Substitutions in a minibinder against a polyketide cyclase

The target was a polyketide cyclase from Mycobacteriaceae.

Target sequence: MPSITVSRDVAARADAVWGLLADFADVRWIPVVNDVEVEGAGPGMSRKIRGSTDGEPTVETLLWVHPEQRQISYRITNNPLPVSRFEAVVSVTGSGADGCRVEWEVDYEPSGDDASARESIELVYGMMADWLAAAAVNSTA

Starting binder sequence: SLSVEEQKAQIEQFVKDVEAKAAAHTPEEARDIVREGIAKVMSDLLALDAKRVSSEKAKRDKREVMRALFQAILRLLNLYFKVSVAAQ

The predicted pose of the binder on its target:
Amino acid sequence: MPSITVSRDVAARADAVWGLLADFADVRWIPVVNDVEVEGAGPGMSRKIRGSTDGEPTVETLLWVHPEQRQISYRITNNPLPVSRFEAVVSVTGSGADGCRVEWEVDYEPSGDDASARESIELVYGMMADWLAAAAVNSTA
Amino acid sequence: SLSVEEQKAQIEQFVKDVEAKAAAHTPEEARDIVREGIAKVMSDLLALDAKRVSSEKAKRDKREVMRALFQAILRLLNLYFKVSVAAQ
């Protein structure tokens, strides 16, 4: 199964970044998402994220959370990216007293061309990682 | 200055122009055309994200335009995928 990793160094404590990720219901750190519909709590819960059109929402389902390792895993269905399967593990690893590294490890199945699927994932999740980093830095004012 | 609705219409028209241009070329050429379109919209999104605004209306308007730009990127990524399959 194809996989790809997207990562960033963040000038904020690992716990600050983890706090944003671990609250699966709260996506306000993503500036391009305004509303989310949340169903359930804990593993198996979903967050439904609507685009700018009337189509069906993207559904992100929480698979598991390992807080001691600062890892969270979810899958996406009705994905706007060109993939038929998408599962992510997001990890936050401390890097000194005031820094960390965030990493999306994505297991996916391309709907066709793998290279363009990988480019799409890198572009979108590079932006996600940058927004997460910015939100974490601003929260440590 | 442009209203939010005018900015959304310009974004929509830009995407339509990229789609029309891509459709008039070979898949290999279309791939480059779409990639360039993505780069332009991405540049606009990042530039808008960097602008500081102070009023609540301006903050709301900024986020709404950023959302439209992000949706345009997603739309062009799907086109990029489609033309890349055709180029194989």

All structures and outcomes here were computed, so predictions rather than laboratory measurements decided how each variant fared.

Round 1 changed L to H at position 77, in the binder's third helix, and the variant was predicted to bind far worse. Leucine had rested against the target's S120 and L123, whereas with histidine the binder could not be placed reliably. A polar ring probably suited this stretch of target helix poorly. The starting design remained the running best.

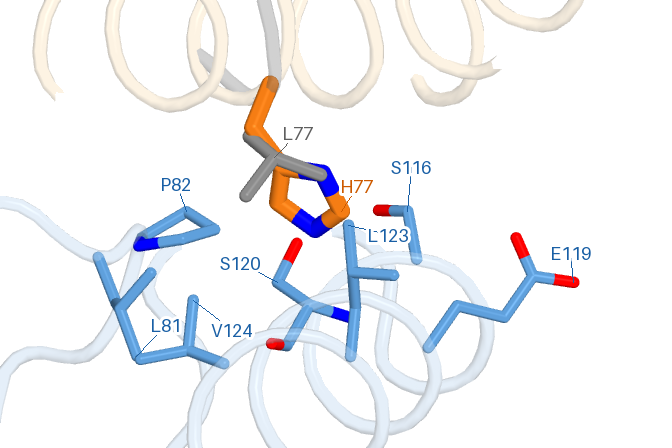
L to H at position 77 near target S120 and L123, with the old side chain in gray, the new one in orange and target residues in blue. Only one of the repeated predictions is pictured each time, with dashes for its possible hydrogen bonds; the discussion ignores those that don't recur across predictions.

Round 2 tried L to Y at position 77, and the modelled interface deteriorated sharply. Again no dependable arrangement of the two proteins emerged. Tyrosine has plenty of nonpolar surface, so its bulk or its hydroxyl may have been the problem beside target S120 and L123.

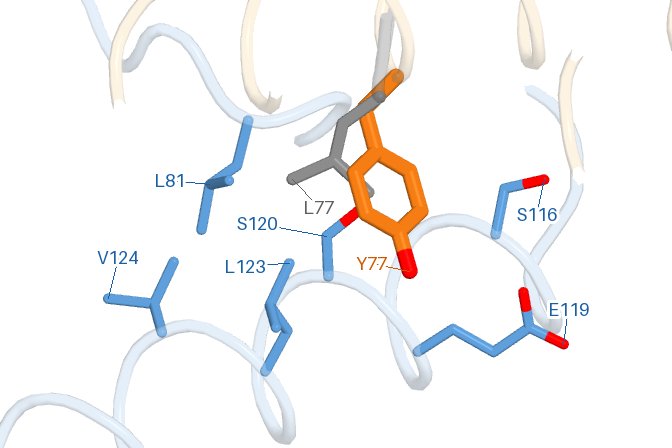
L to Y at position 77, with target S120, L123 and V124.

In round 3, F to Y at position 70, also in the third helix, was predicted to be harmless but no help. Phenylalanine had touched a hydrophobic group of target residues: V32, V124, M127 and W131. With the added hydroxyl, the binder sat differently and the ring met target P31 and V32. This alternative arrangement offered no advantage, and F70 stayed.

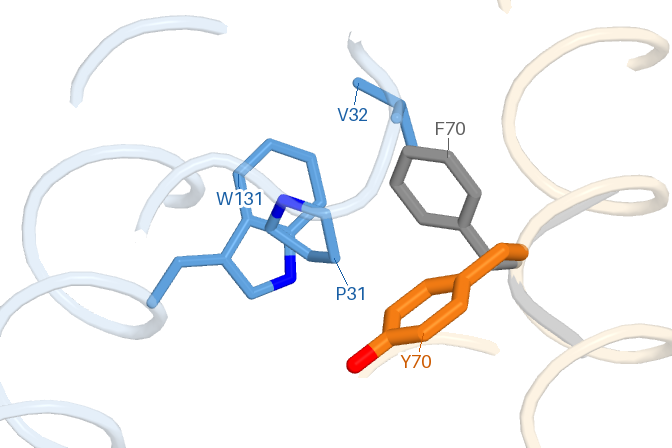
F to Y at position 70, with target P31, V32 and W131.

Round 4 substituted L to K at position 77, which was predicted to be very harmful. The complex became too uncertain to read contacts from. Lysine is flexible but charged, and together with histidine and tyrosine it suggested that the spot by target S120 and L123 preferred a compact, nonpolar side chain.

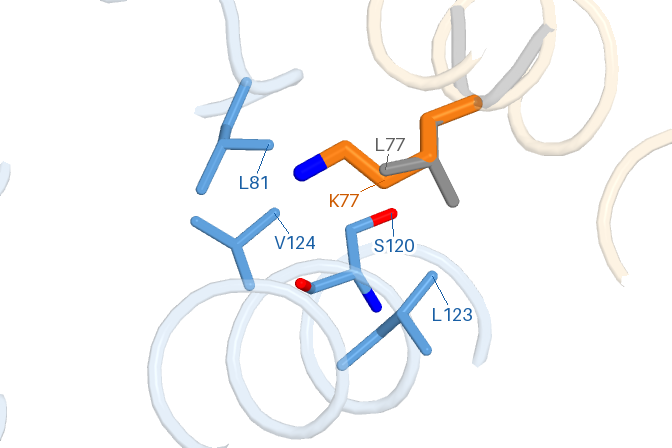
L to K at position 77, beside target L81, S120, L123 and V124.

With L to Y at position 74 in round 5, the design was predicted to bind much worse. This third-helix leucine had leaned on P80 in a target loop, and the tyrosine variant found no convincing placement. The larger ring may have been hard to accommodate against that loop.

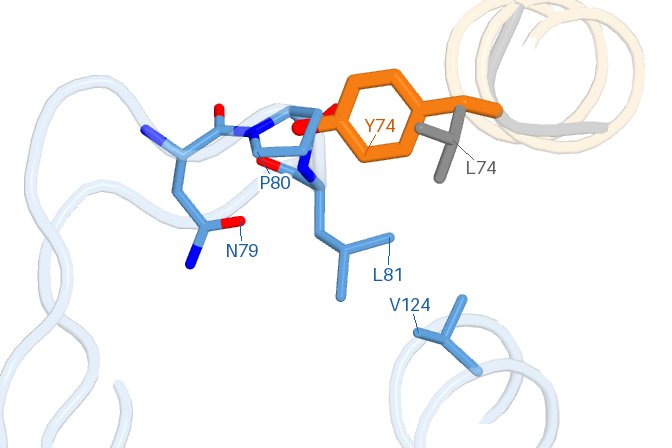
L to Y at position 74, near target N79, P80 and L81.

Round 6 changed Y to L at position 80, further along the third helix, and the modelled interface improved. Tyrosine had lain against target S116 and E119 and hydrogen bonded to E119, while leucine only grazed both. Elsewhere, binder I73 gained contact with target M127, binder R63 lost its hydrogen bond to the backbone of target V33, and binder Q71 left target G51 and S52. The smaller side chain may have let the helix settle more favorably. This variant became the running best.

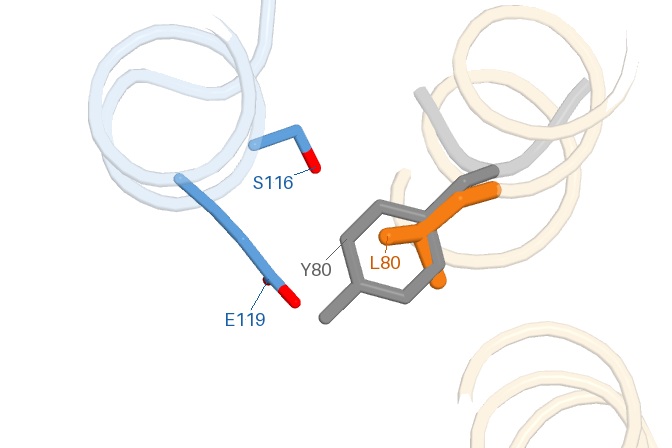
Y to L at position 80, with target S116 and E119.

In round 7, F to N at position 70 was predicted to be severely harmful. No trustworthy complex was obtained. Asparagine is small and polar, and presumably could not stand in for a ring that had spanned the target's V32, V124, M127 and W131.

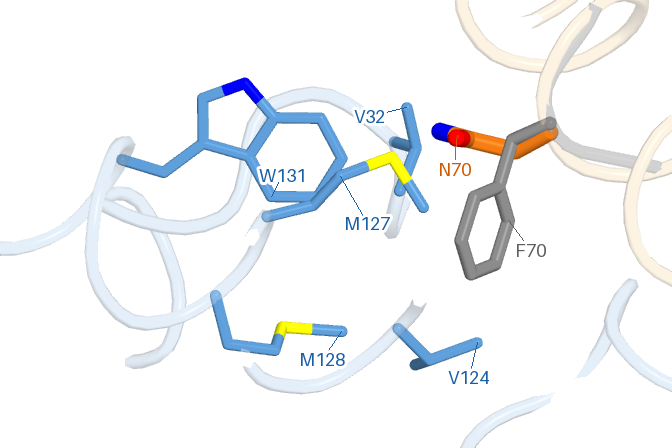
F to N at position 70, among target V32, V124, M127 and W131.

Round 8 paired D to L at position 49, in the second helix, with F to M at position 70, and the result was predicted to bind far worse. The pair removed both the aspartate's hydrogen bond to target W131 and the aromatic ring that touched the same tryptophan, leaving the binder's placement unresolved. The harm could not be assigned to either substitution alone.

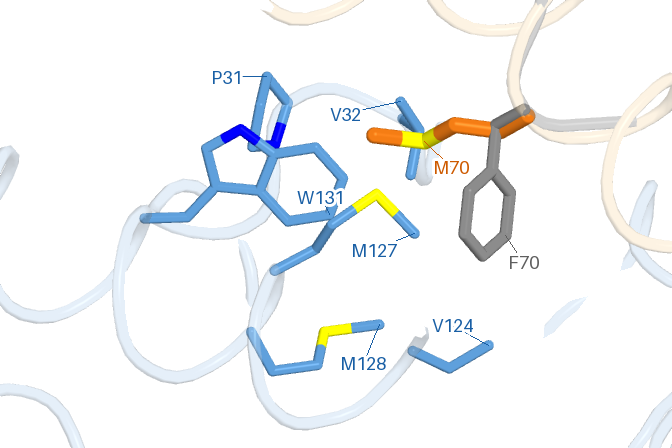
F to M at position 70, with target V32, V124, M127 and W131.

Round 9 made D to G at position 49 by itself, and the modelled interface deteriorated. Glycine kept no lasting contact with the target, so the hydrogen bond to target W131 was gone, although binder R63 regained its bond to the backbone of target V33. The missing bond to the tryptophan, or glycine's tendency to loosen a helix, could account for the decline.

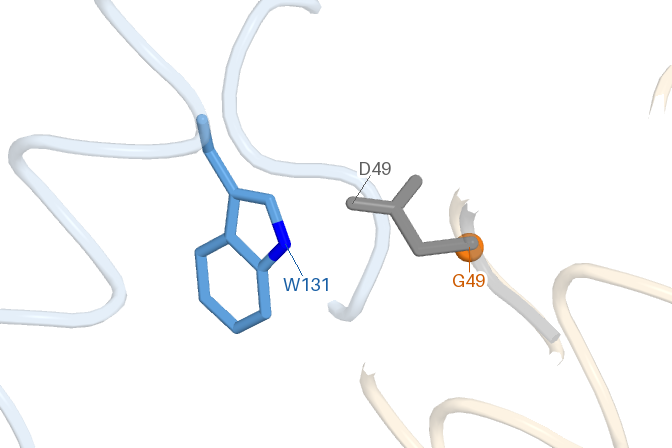
D to G at position 49, beside target W131.

Round 10 combined K to I at position 59 with R to Q at position 63, both in the third helix, and the design was predicted to bind far better. Neither residue at position 59 made a consistent target contact. Arginine at 63 had pressed against target P31, which glutamine merely brushed, and binder S84 lost a hydrogen bond to target S116. These contacts did not explain the gain. Removing two positive charges may have mattered, but neither substitution was tested alone. Both were carried into the running best.

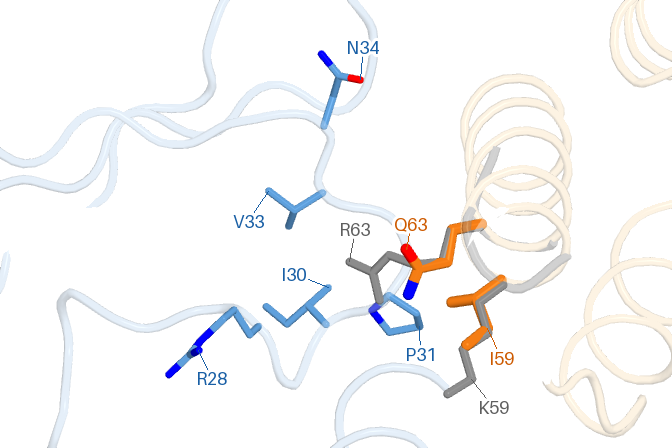
K to I at position 59 and R to Q at position 63, with target R28, P31 and V33.

In round 11, M to I at position 42, in the second helix, was predicted to be harmful. Methionine had reached both L123 and M127 on the target, but isoleucine reached only L123. Binder S84 also traded its contact with target D113 for a hydrogen bond to target S116. The shorter, branched side chain seemed to lack the reach for this hydrophobic surface, and M42 was kept.

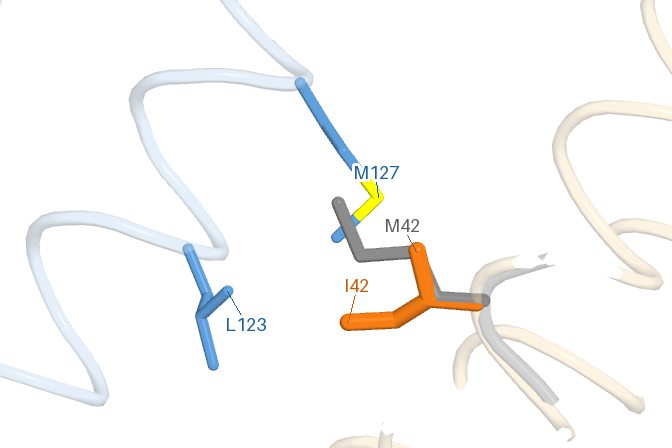
M to I at position 42, with target L123 and M127.

Round 12 changed L to Q at position 46, and the substitution was predicted to be helpful. This second-helix position had no stable contact with the target before or after, though binder L80 now rested against target E119. The effect was probably indirect, and the contacts gave no clear cause. Q46 joined the running best.

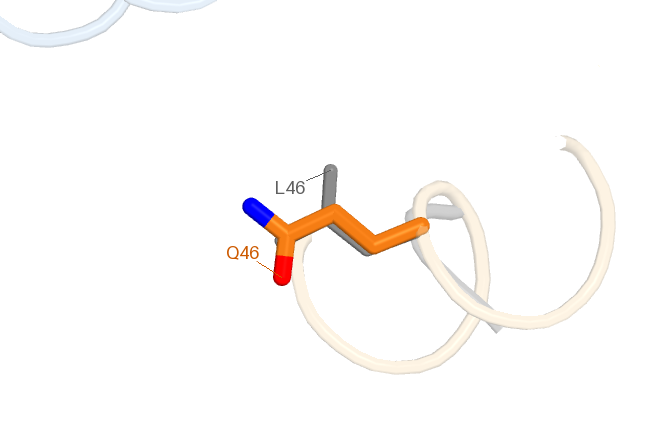
L to Q at position 46, with no target residue near enough to be drawn.

Round 13 brought together I to F at position 38, in the second helix, and R to L at position 67, in the third, and the modelled interface deteriorated greatly. Isoleucine had only skimmed target L123, while arginine had lain along target V32 and N34 and hydrogen bonded to N34. The variant had no reliable bound position. Either the added bulk or the lost polar contact could have been responsible.

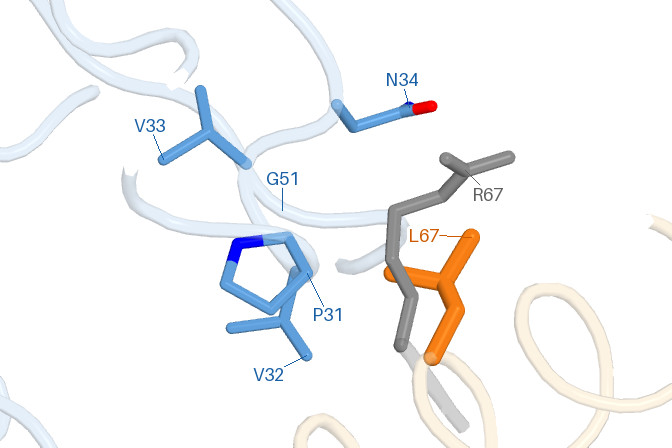
R to L at position 67, near target V32, N34 and G51.

After F to I at position 70 in round 14, the binder was predicted to bind much worse and could not be positioned with confidence. Isoleucine is hydrophobic too, so that property alone appeared insufficient for target V32, V124, M127 and W131. Only tyrosine had been tolerated here, which pointed to a need for a broad aromatic ring.

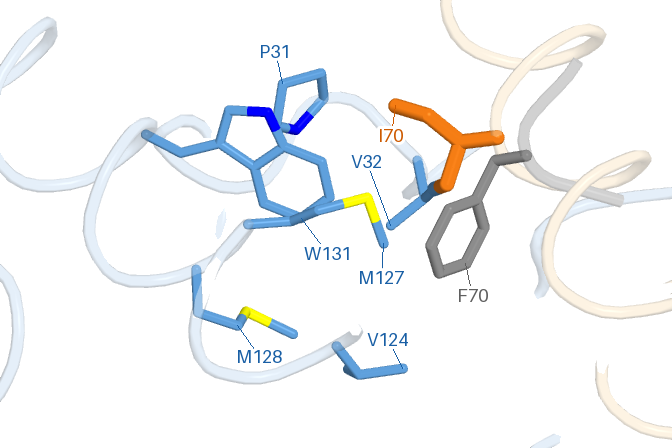
F to I at position 70, among target V32, V124, M127 and W131.

Round 15 tried Q to F at position 63, and the variant was predicted to bind worse. Phenylalanine made fuller contact with target P31 than glutamine had. Binder Q71 gained a hydrogen bond to the backbone of target G51 and binder L74 met target S52, but binder R67 lost its hydrogen bond to target N34. That loss may have outweighed the additions, and Q63 stayed.

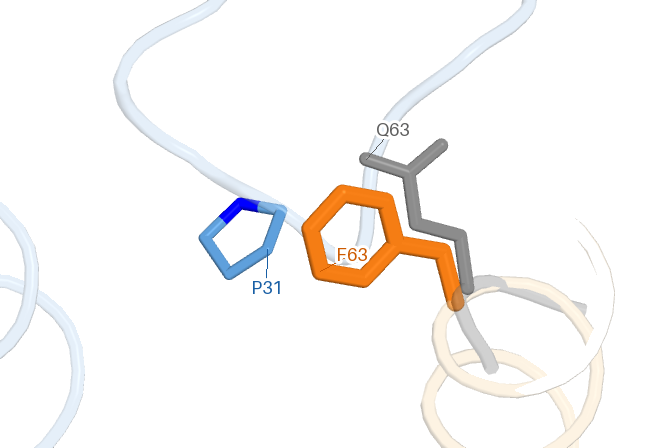
Q to F at position 63, beside target P31.

In round 16, F to N at position 81, late in the third helix, improved the modelled interface. Phenylalanine had covered the target's loop residues P82, S111 and G112. Asparagine kept the P82 contact and hydrogen bonded to target S116 and the backbone of target D113, while binder V85 settled against G112 and D113. A small amide probably matched this polar edge better than a nonpolar ring did. The variant became the running best.

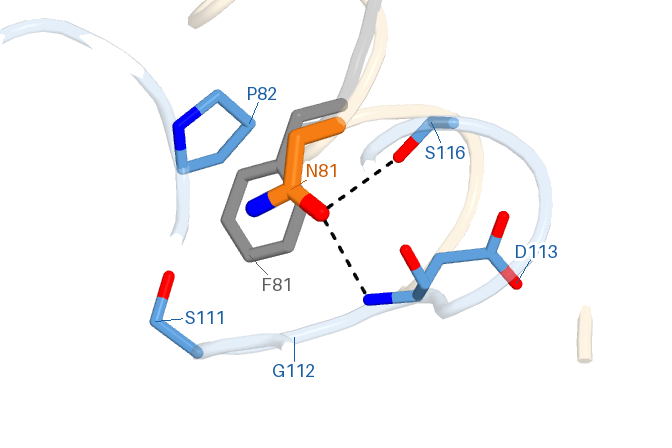
F to N at position 81, with target P82, S111, G112, D113 and S116.

Round 17 substituted Q to R at position 88, the binder's terminal residue, and left the modelled interface about as good as before. Glutamine had hydrogen bonded to target D113, whereas arginine made only glancing contact with target G112 and D113. Opposite charges brought no evident benefit, perhaps because chain ends tend to be mobile. Q88 was retained.

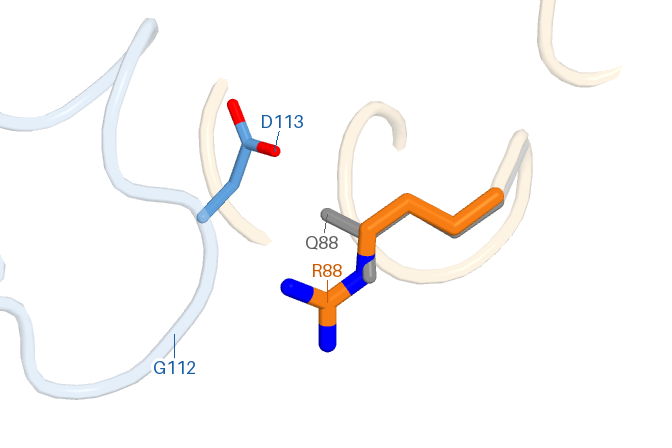
Q to R at position 88, near target G112 and D113.

In round 18, N to I at position 78, in the third helix, was predicted to be harmless. Asparagine's hydrogen bond to the backbone of target P80 gave way to nonpolar contact with target L81 and P82, and binder N81 picked up target G112. The exchange looked roughly even, so the running best did not change.

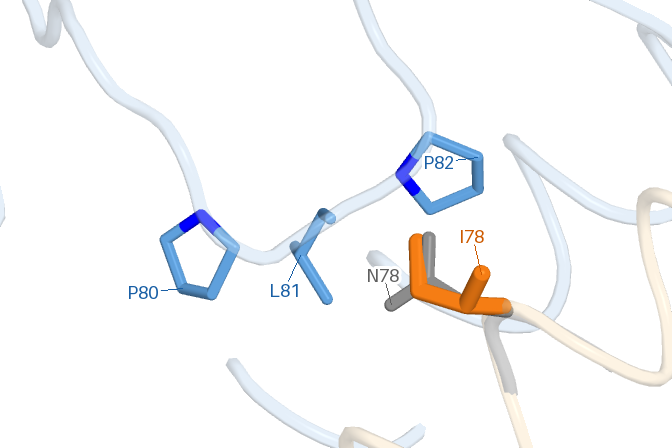
N to I at position 78, with target P80, L81 and P82.

Round 19 combined D to G at position 49 with N to H at position 81, and the design was predicted to bind about as well as the running best. Glycine again gave up the hydrogen bond to target W131. Histidine kept the bond to target S116, lost the one to the backbone of target D113, and lay against target P82, S111, G112 and D113. It may have offset the cost of glycine, although that cost had been seen in an earlier design. Neither substitution was kept.

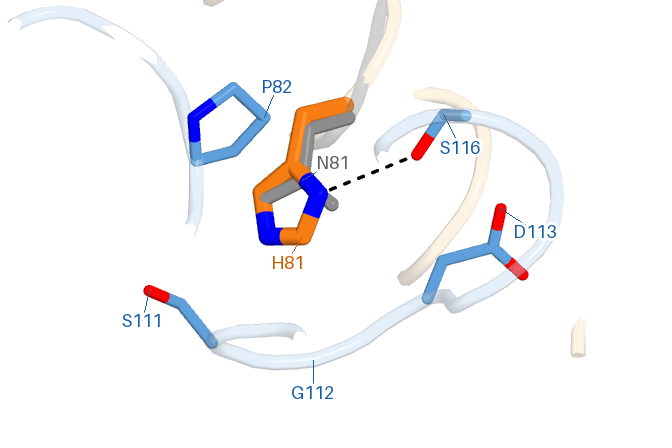
N to H at position 81, with target P82, S111, G112, D113 and S116.

The best design overall came from round 16 and was predicted to bind far better than the start. It carried L to Q at position 46, K to I at position 59, R to Q at position 63, Y to L at position 80 and F to N at position 81.

Final binder sequence: SLSVEEQKAQIEQFVKDVEAKAAAHTPEEARDIVREGIAKVMSDLQALDAKRVSSEKAIRDKQEVMRALFQAILRLLNLLNKVSVAAQ

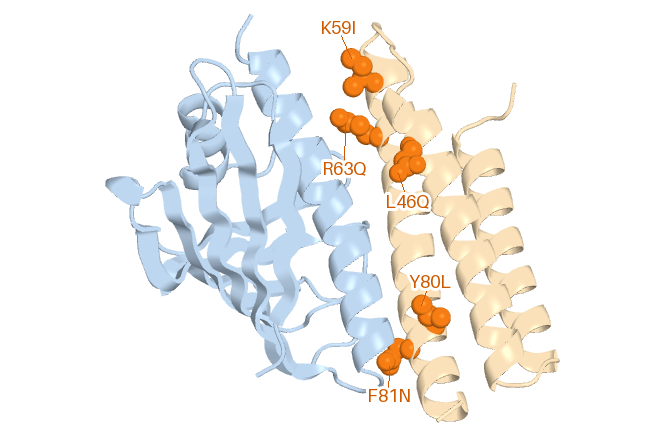
The final complex, with the target in pale blue, the binder in pale orange and side chains that differ from the start as orange spheres.

Against this target, the predictions favored a hydrophobic center carried mainly by the binder's third helix: an aromatic ring at position 70 for target V32, V124, M127 and W131, and leucines at 74 and 77 for target P80 and S120. From the second helix, they favored methionine at 42 to span target L123 and M127, and aspartate at 49 to hydrogen bond with target W131.

Around that center, they preferred leucine to tyrosine at binder position 80, a hydrogen-bonding side chain at 81 near target D113 and S116, and, for less clear reasons, glutamine at 46 and the pair of I59 and Q63. Arginine at 67 seemed worth keeping for its bond to target N34, though it was never changed alone, while binder positions 78 and 88 each tolerated a substitution. The predictions argued against bulky or polar replacements at 74 and 77, nonaromatic residues at 70, isoleucine at 42, phenylalanine at 63 and a lone change to glycine at 49.